Side-chain swaps in a minibinder for the chaperone Skp

The target is the molecular chaperone Skp from Ectothiorhodospiraceae.

Target sequence: MNVRVIIAGLLMLATSGTSAQMDTDMTIGYVNPGRVSDEAPQADAARQRLQEEFAPRDEEIVALQESLRALEDRLASERMSLDSEAEQALRRRIVNQRRQIQRQQEIFREDFNLRRNESLGDLQRRILRVVERFAEEQGYDLVVSDGVVFASDAVNITDRIIERLERQYEQRNDDDDE

Starting binder sequence: SEEKKELKEIIEEADSQDLTQEEYAEVIQEFEDVLKKHGGPISPYVKAATFMFPPKFAYLFAKERYQKKINS

Predicted starting complex, target first:
């Protein structure tokens, strides 16, 4: 959704109308933002980088949650055999650990959201540059992506944009040691 | 383990089809149900992705995370 919205908002380019009678045919392109976000390798690469960046913190929080679950299971299975002081200590330990996990999750979510927004912004700018360059090279007067009820195959340049993104991605990988 | 087997089956079933966004949301719920059934916690990474992305993208995050769990 967010990638589609961003692409759609940036692909609304207005050009001056033609004044020539012989040149009344505008060359209009349509780009399907959902397909671009679904099929462009840059989107998959951005997702993988986010996963790698956050995987250690995710695993740490999961381990803390598993430890909390063990404490909760102990309380549920042993509450009738624990004396009052031991039960209260266990309940306090559960409450404290639950609060710690909750704070770690909040920090994780905030950091993940920040990195997601940065990643989506970078992807949006890359896609916009590819569409703009493609349109200039191929002679398109207008490219639209949002608010389109119908677009024939003749104006639909989505496959060509995805192919351009794929070639750009392959060339970058050849130049980078990722 | 039975948890890993069930997760793997969900992934294989989902990947064998061309799903709608609503169907991907159901797959994400299936992951959550399996994890709860076996007493495991739900990944904060997957939960964040589910909140922040359309279901198809959220599925890709979940698939990658749980594939790592399956392979461990």
């Amino acid at each position: 959704m967010n990638v589609r919205v961003i692409i759609a908002g940036l692909l609304m380019l207005a050009t001056s109308g033609t004044s020539a009678q012989m040149d009344t045919d505008m060359t209009i392109g349509y780009v399907n933002p959902g397909r671009v976000s679904d099929e462009a390798p840059q989107a998959d690469a951005a997702r993988q980088r986010l996963q790698e960046e956050f995987a250690p913190r995710d695993e740490e929080i999961v381990a803390l949650q598993e430890s909390l679950r063990a404490l909760e299971d102990r309380l549920a299975s042993e509450r009738m055999s624990l004396d009052s002081e031991a039960e209260q200590a266990l309940r306090r330990r559960i409450v404290n650990q639950r609060r710690q996990i909750q704070r770690q999750q909040e920090i994780f979510r905030e950091d993940f959201n920040l990195r997601r927004n940065e990643s989506l912004g970078d992807l949006q700018r890359r896609i916009l540059r590819v569409v703009e360059r493609f349109a200039e090279e191929q002679g398109y007067d207008l490219v639209v992506s949002d608010g389109v009820v119908f677009a024939s195959d003749a104006v639909n340049i989505t496959d060509r944009i995805i192919e351009r993104l794929e070639r750009q991605y392959e060339q970058r990988n050849d130049d980078d040691d990722e | 383990s039975e948890e890993k087997k069930e997760l793997k089956e969900i992934i294989e079933e989902a990947d064998s089809q061309d799903l709608t966004q609503e169907e991907y949301a159901e797959v994400i719920q299936e992951f959550e149900d399996v994890l709860k059934k076996h007493g495991g916690p739900i990944s904060p990474y997957v939960k964040a992705a589910t909140f922040m992305f359309p279901p198809k993208f959220a599925y890709l995050f979940a698939k990658e995370r749980y594939q790592k769990k399956i392979n461990s």

All structures and outcomes here are computed predictions, and none has been measured in an experiment.

Is swapping binder Arg65 for glutamine, Arg65Gln, a good or bad idea for binding?

Prediction: Bad idea; modelled binding drops. Arg65, in helix 4, forms a salt bridge with target Asp58, and the variant has no reliable docked structure. Neutral glutamine probably cannot replace that charge pairing. The parent sequence, meaning the best design so far, keeps Arg65.

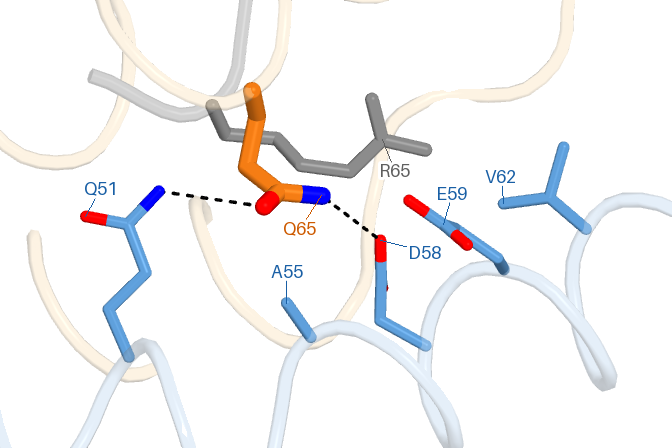
Arg65Gln near target Asp58 and Glu59, with the old side chain gray, the new one orange and target residues blue. The close-ups each come from a single predicted structure, whose polar contacts are dashed; the text goes by what most predictions agree on, which may be fewer bonds.

Does binding get worse or better with the binder swap Pro44Leu?

Prediction: Worse, most likely. Pro44, in helix 3, rests against target Asp58, Ile61 and Phe108. With leucine, the binder's placement becomes uncertain. Proline's compact ring and restricted backbone may suit this spot better than a longer, flexible side chain. Pro44 stays.

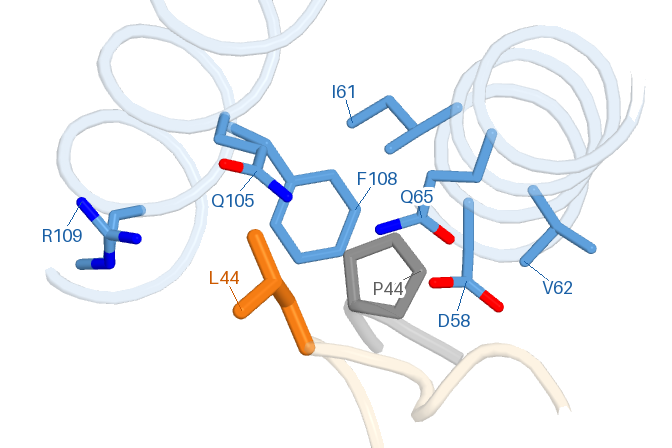
Pro44Leu beside target Asp58, Ile61 and Phe108.

Does the binder's Phe61Trp variant gain or lose affinity for the target?

Prediction: It loses affinity in the model. Phe61, in helix 4, lies against target Arg47 and Leu50. The variant yields no dependable pose to inspect, but tryptophan's larger ring system may crowd this site. The parent sequence keeps Phe61.

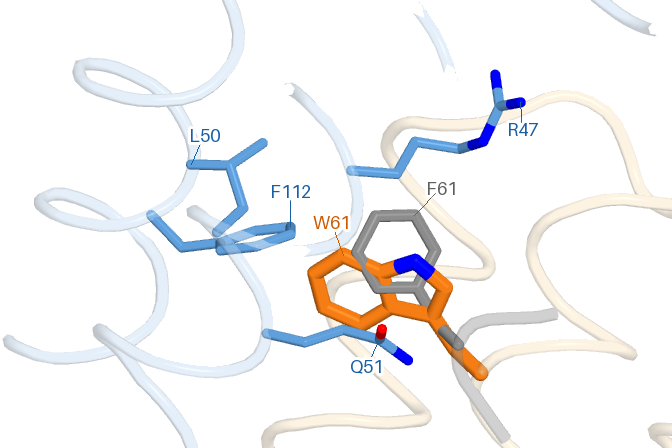
Phe61Trp among target Arg47, Leu50, Gln51 and Phe112.

Gly39Asn in the binder: good idea or bad idea?

Prediction: Good idea; predicted affinity rises. Gly39, in a loop, only grazes target Arg69. Asparagine lies against that arginine and makes a backbone hydrogen bond with it, while binder Ile42 gains a backbone hydrogen bond with target Gln65. These contacts plausibly anchor the loop. Gly39Asn joins the parent sequence.

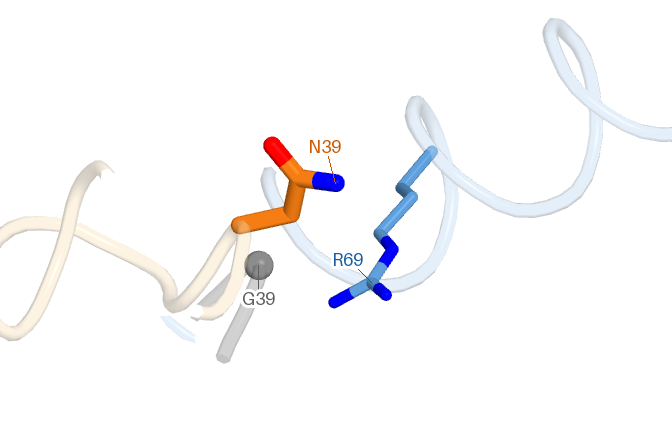
Gly39Asn beside target Arg69.

Is binding worse or better with the binder swap Ile42Val?

Prediction: Most likely neither. Valine preserves this loop residue's backbone hydrogen bond with target Gln65, so isoleucine's extra carbon seems dispensable. Binder Phe57 loses its contact with target Ser37 at no evident cost. The parent sequence retains Ile42.

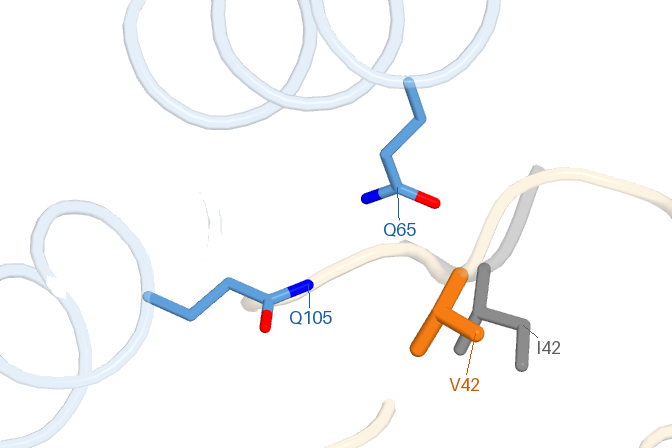
Ile42Val near target Gln65 and Gln105.

Does the Ile42Leu variant of the binder gain or lose affinity?

Prediction: It loses a great deal of predicted affinity. The parent's backbone hydrogen bond with target Gln65 cannot be traced in the variant, which has no convincing docked arrangement. Isoleucine and valine both branch next to the backbone, whereas leucine branches farther out, so the loop may depend on that shape. Ile42 stays.

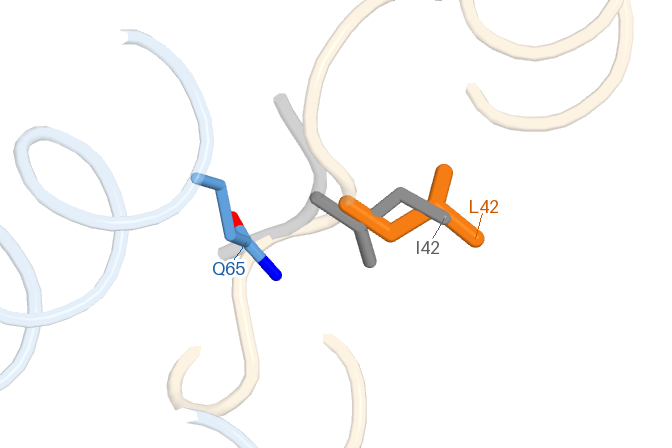
Ile42Leu beside target Gln65.

Is the binder swap Pro44Gln a good or bad idea?

Prediction: Bad idea; computed binding drops sharply. Proline's fit against target Asp58, Ile61 and Phe108 gives way to an uncertain complex. Since both nonpolar leucine and polar glutamine do worse, the ring itself probably matters, perhaps by shaping the beginning of helix 3. Pro44 is retained.

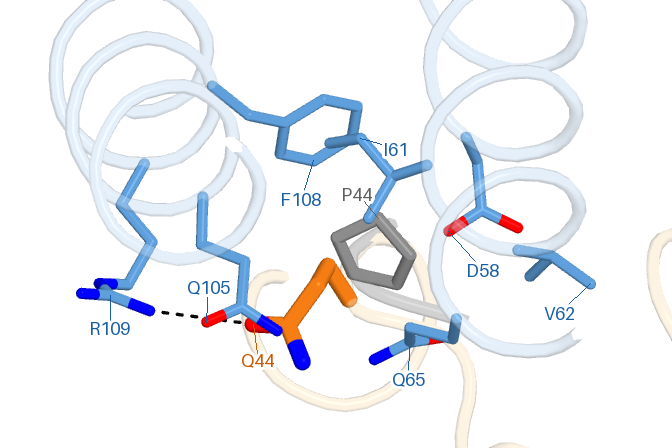
Pro44Gln among target Asp58, Ile61, Val62 and Phe108.

Does the binder swap Glu64Asp make binding worse or better?

Prediction: Neither, most likely. Glu64, in helix 4, forms a salt bridge with target Arg47 and touches target Gln51. The shorter aspartate keeps only the Gln51 contact. Elsewhere, binder Tyr45 trades target Phe112 for Phe54, binder Leu60 gains a backbone hydrogen bond with target Gln51, and binder Phe61 meets target Leu50. These shifts may offset the lost bridge. Glu64 stays.

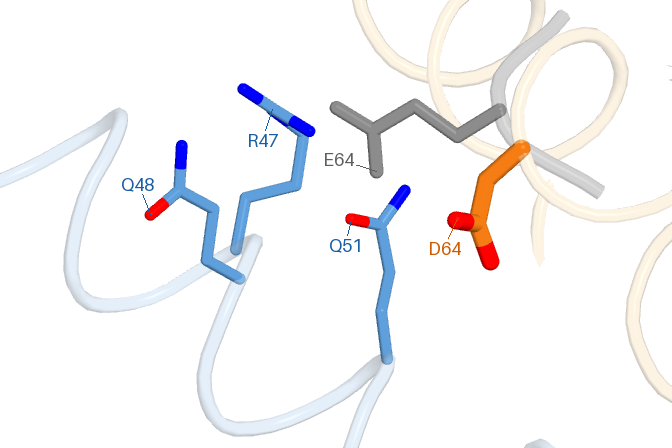
Glu64Asp near target Arg47, Gln48 and Gln51.

Is affinity gained or lost in the binder's Phe53Ile variant?

Prediction: Affinity is expected to fall. Phe53, in a loop, leans on target Phe112 and Arg116, and the variant cannot be placed reliably. A flat aromatic ring suits both another ring and arginine's planar tip, a fit that isoleucine probably cannot reproduce. Phe53 remains.

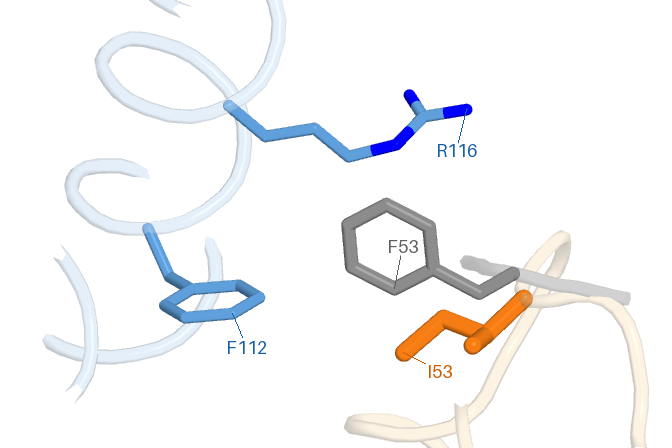
Phe53Ile laid onto the parent's pose, beside target Phe112 and Arg116.

Phe51Glu in the binder: good or bad for binding?

Prediction: Good; modelled affinity rises greatly. Phe51, in helix 3, has no consistent contact with the target, whereas glutamate forms a salt bridge with target Arg109. The gain could reflect that pairing, the removal of a very hydrophobic side chain with no target partner, or both. Phe51Glu is carried forward.

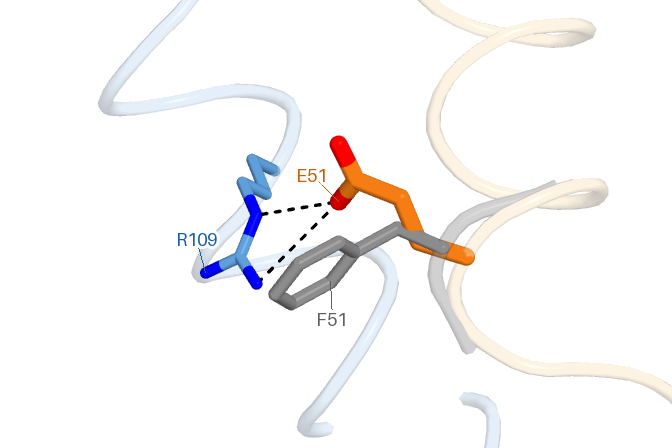
Phe51Glu beside target Arg109.

Does binding get worse or better with the binder's Phe57Thr variant?

Prediction: Most likely neither. Phe57, in helix 4, rests on target Asp38, while the smaller threonine just brushes target Arg47. The ring apparently contributes little here. The parent sequence is unchanged.

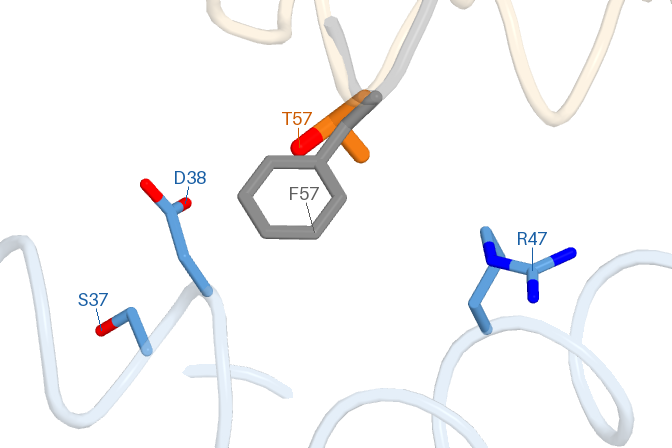
Phe57Thr near target Ser37, Asp38 and Arg47.

Does the binder gain or lose affinity with Tyr45Ile?

Prediction: It gains affinity in the model. Tyr45, in helix 3, touches target Gln51, Asp58, Phe108 and Phe112, with a backbone hydrogen bond to Asp58. Isoleucine exchanges Phe112 for target Phe54 and keeps the rest. Binder Phe57 also gains contact with target Ala43 and Arg47, and binder Phe61 adds a backbone hydrogen bond with target Gln51. The smaller nonpolar side chain may let helix 4 settle more snugly. Tyr45Ile enters the parent sequence.

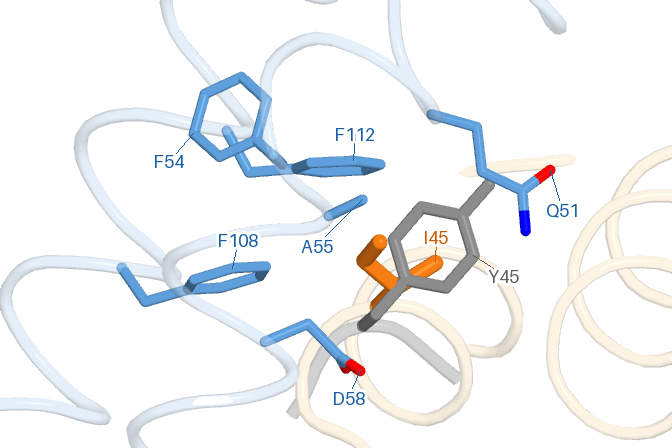
Tyr45Ile among target Gln51, Phe54, Asp58, Phe108 and Phe112.

Is Leu60Arg a good or bad idea for the binder?

Prediction: Neither, really; computed binding holds steady. Leu60, in helix 4, lies against target Arg47. Arginine keeps that contact, forms a salt bridge with target Asp44, and both touches target Asp38 and hydrogen-bonds to its backbone. Binder Phe53 trades target Leu50 for Leu120, and binder Phe61 picks up Leu50. The cost of stripping water from a charged side chain may cancel the new attractions. Leu60 stays.

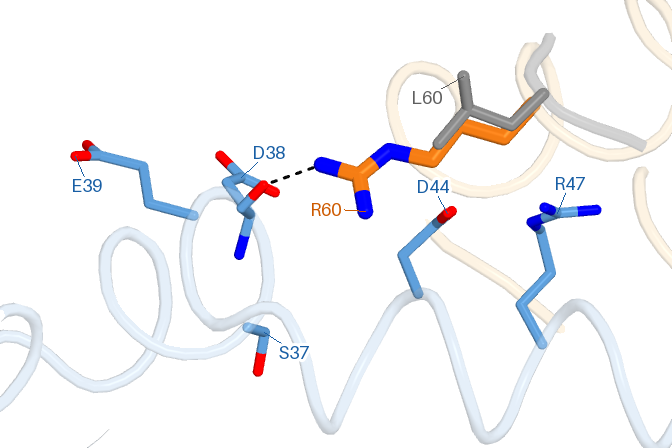
Leu60Arg near target Asp38, Asp44 and Arg47.

Is binding worse or better after the binder swap Glu51Tyr?

Prediction: Most likely neither. The salt bridge with target Arg109 disappears, and tyrosine finds no lasting target contact. The bridge alone therefore seems unable to explain the earlier gain from Phe51Glu. Both glutamate and tyrosine are more polar than phenylalanine, which may matter, but the contacts leave this unresolved. Glu51 is kept.

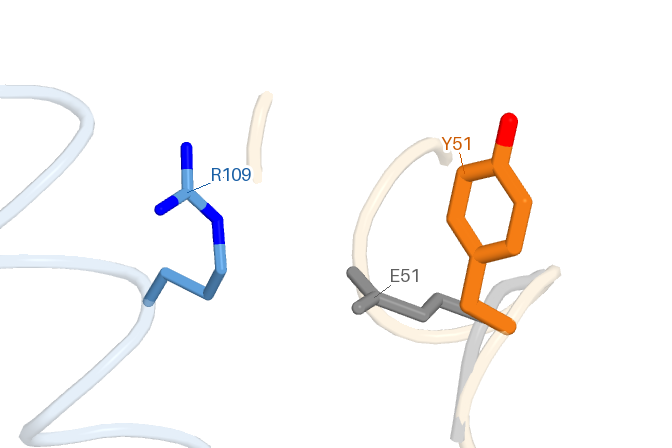
Glu51Tyr beside target Arg109.

Does the binder's Phe57Asp variant gain or lose affinity?

Prediction: Neither; expected affinity is about the same. Aspartate gives up the ring's contacts with target Ala43 and Arg47 and sits near the similarly charged target Asp38, while binder Glu51 adds packing against target Arg109. Together with the threonine result, this suggests a tolerant position. The parent sequence keeps Phe57.

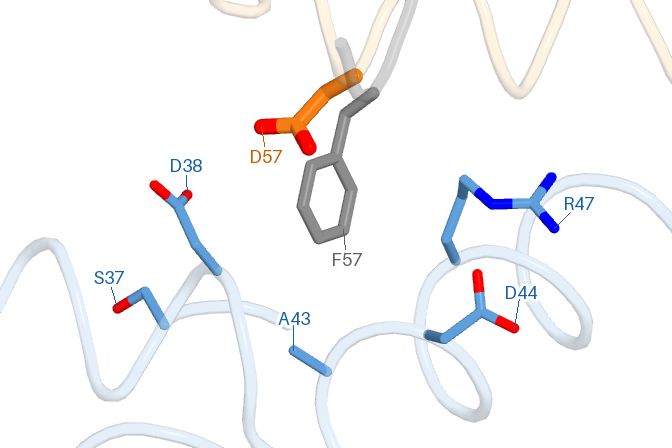
Phe57Asp near target Asp38, Ala43 and Arg47.

The best design overall carries Gly39Asn, Tyr45Ile and Phe51Glu. It is predicted to bind far better than the start, and its interface is modelled with confidence.

Final binder sequence: SEEKKELKEIIEEADSQDLTQEEYAEVIQEFEDVLKKHNGPISPIVKAATEMFPPKFAYLFAKERYQKKINS

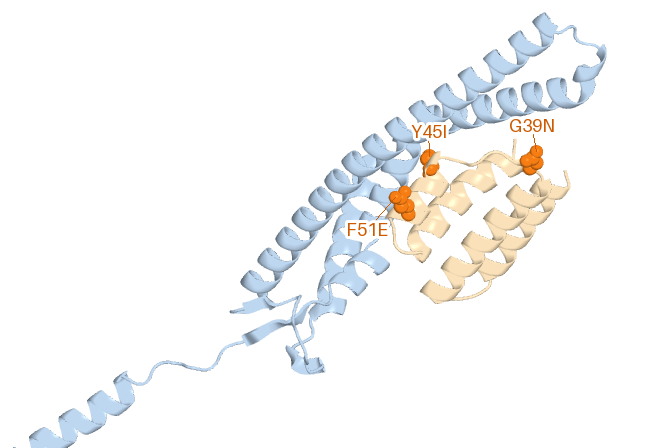
The whole final complex, with the target pale blue, the binder pale orange and the side chains that differ from the start as orange spheres.

For this target, the predictions favor a binder with a compact nonpolar center: Pro44 and Ile45 against target Phe108 and its neighbors, with Ala48 and Met52 on target Phe112. They also favor phenylalanine at binder position 53, against target Phe112 and Arg116, and at position 61, against target Arg47 and Gln51. Around that center, they favor binder Asn39 by target Arg69, isoleucine or valine at binder position 42, binder Arg65 paired with target Asp58, and glutamate or tyrosine over phenylalanine at binder position 51.

Binder positions 57, 60 and 64 tolerate the swaps tried, with no clear predicted gain even when contacts are added. The changes to avoid in the binder, according to the predictions, are replacing Pro44, putting leucine at 42, removing the ring at 53, enlarging the ring at 61 and neutralizing Arg65.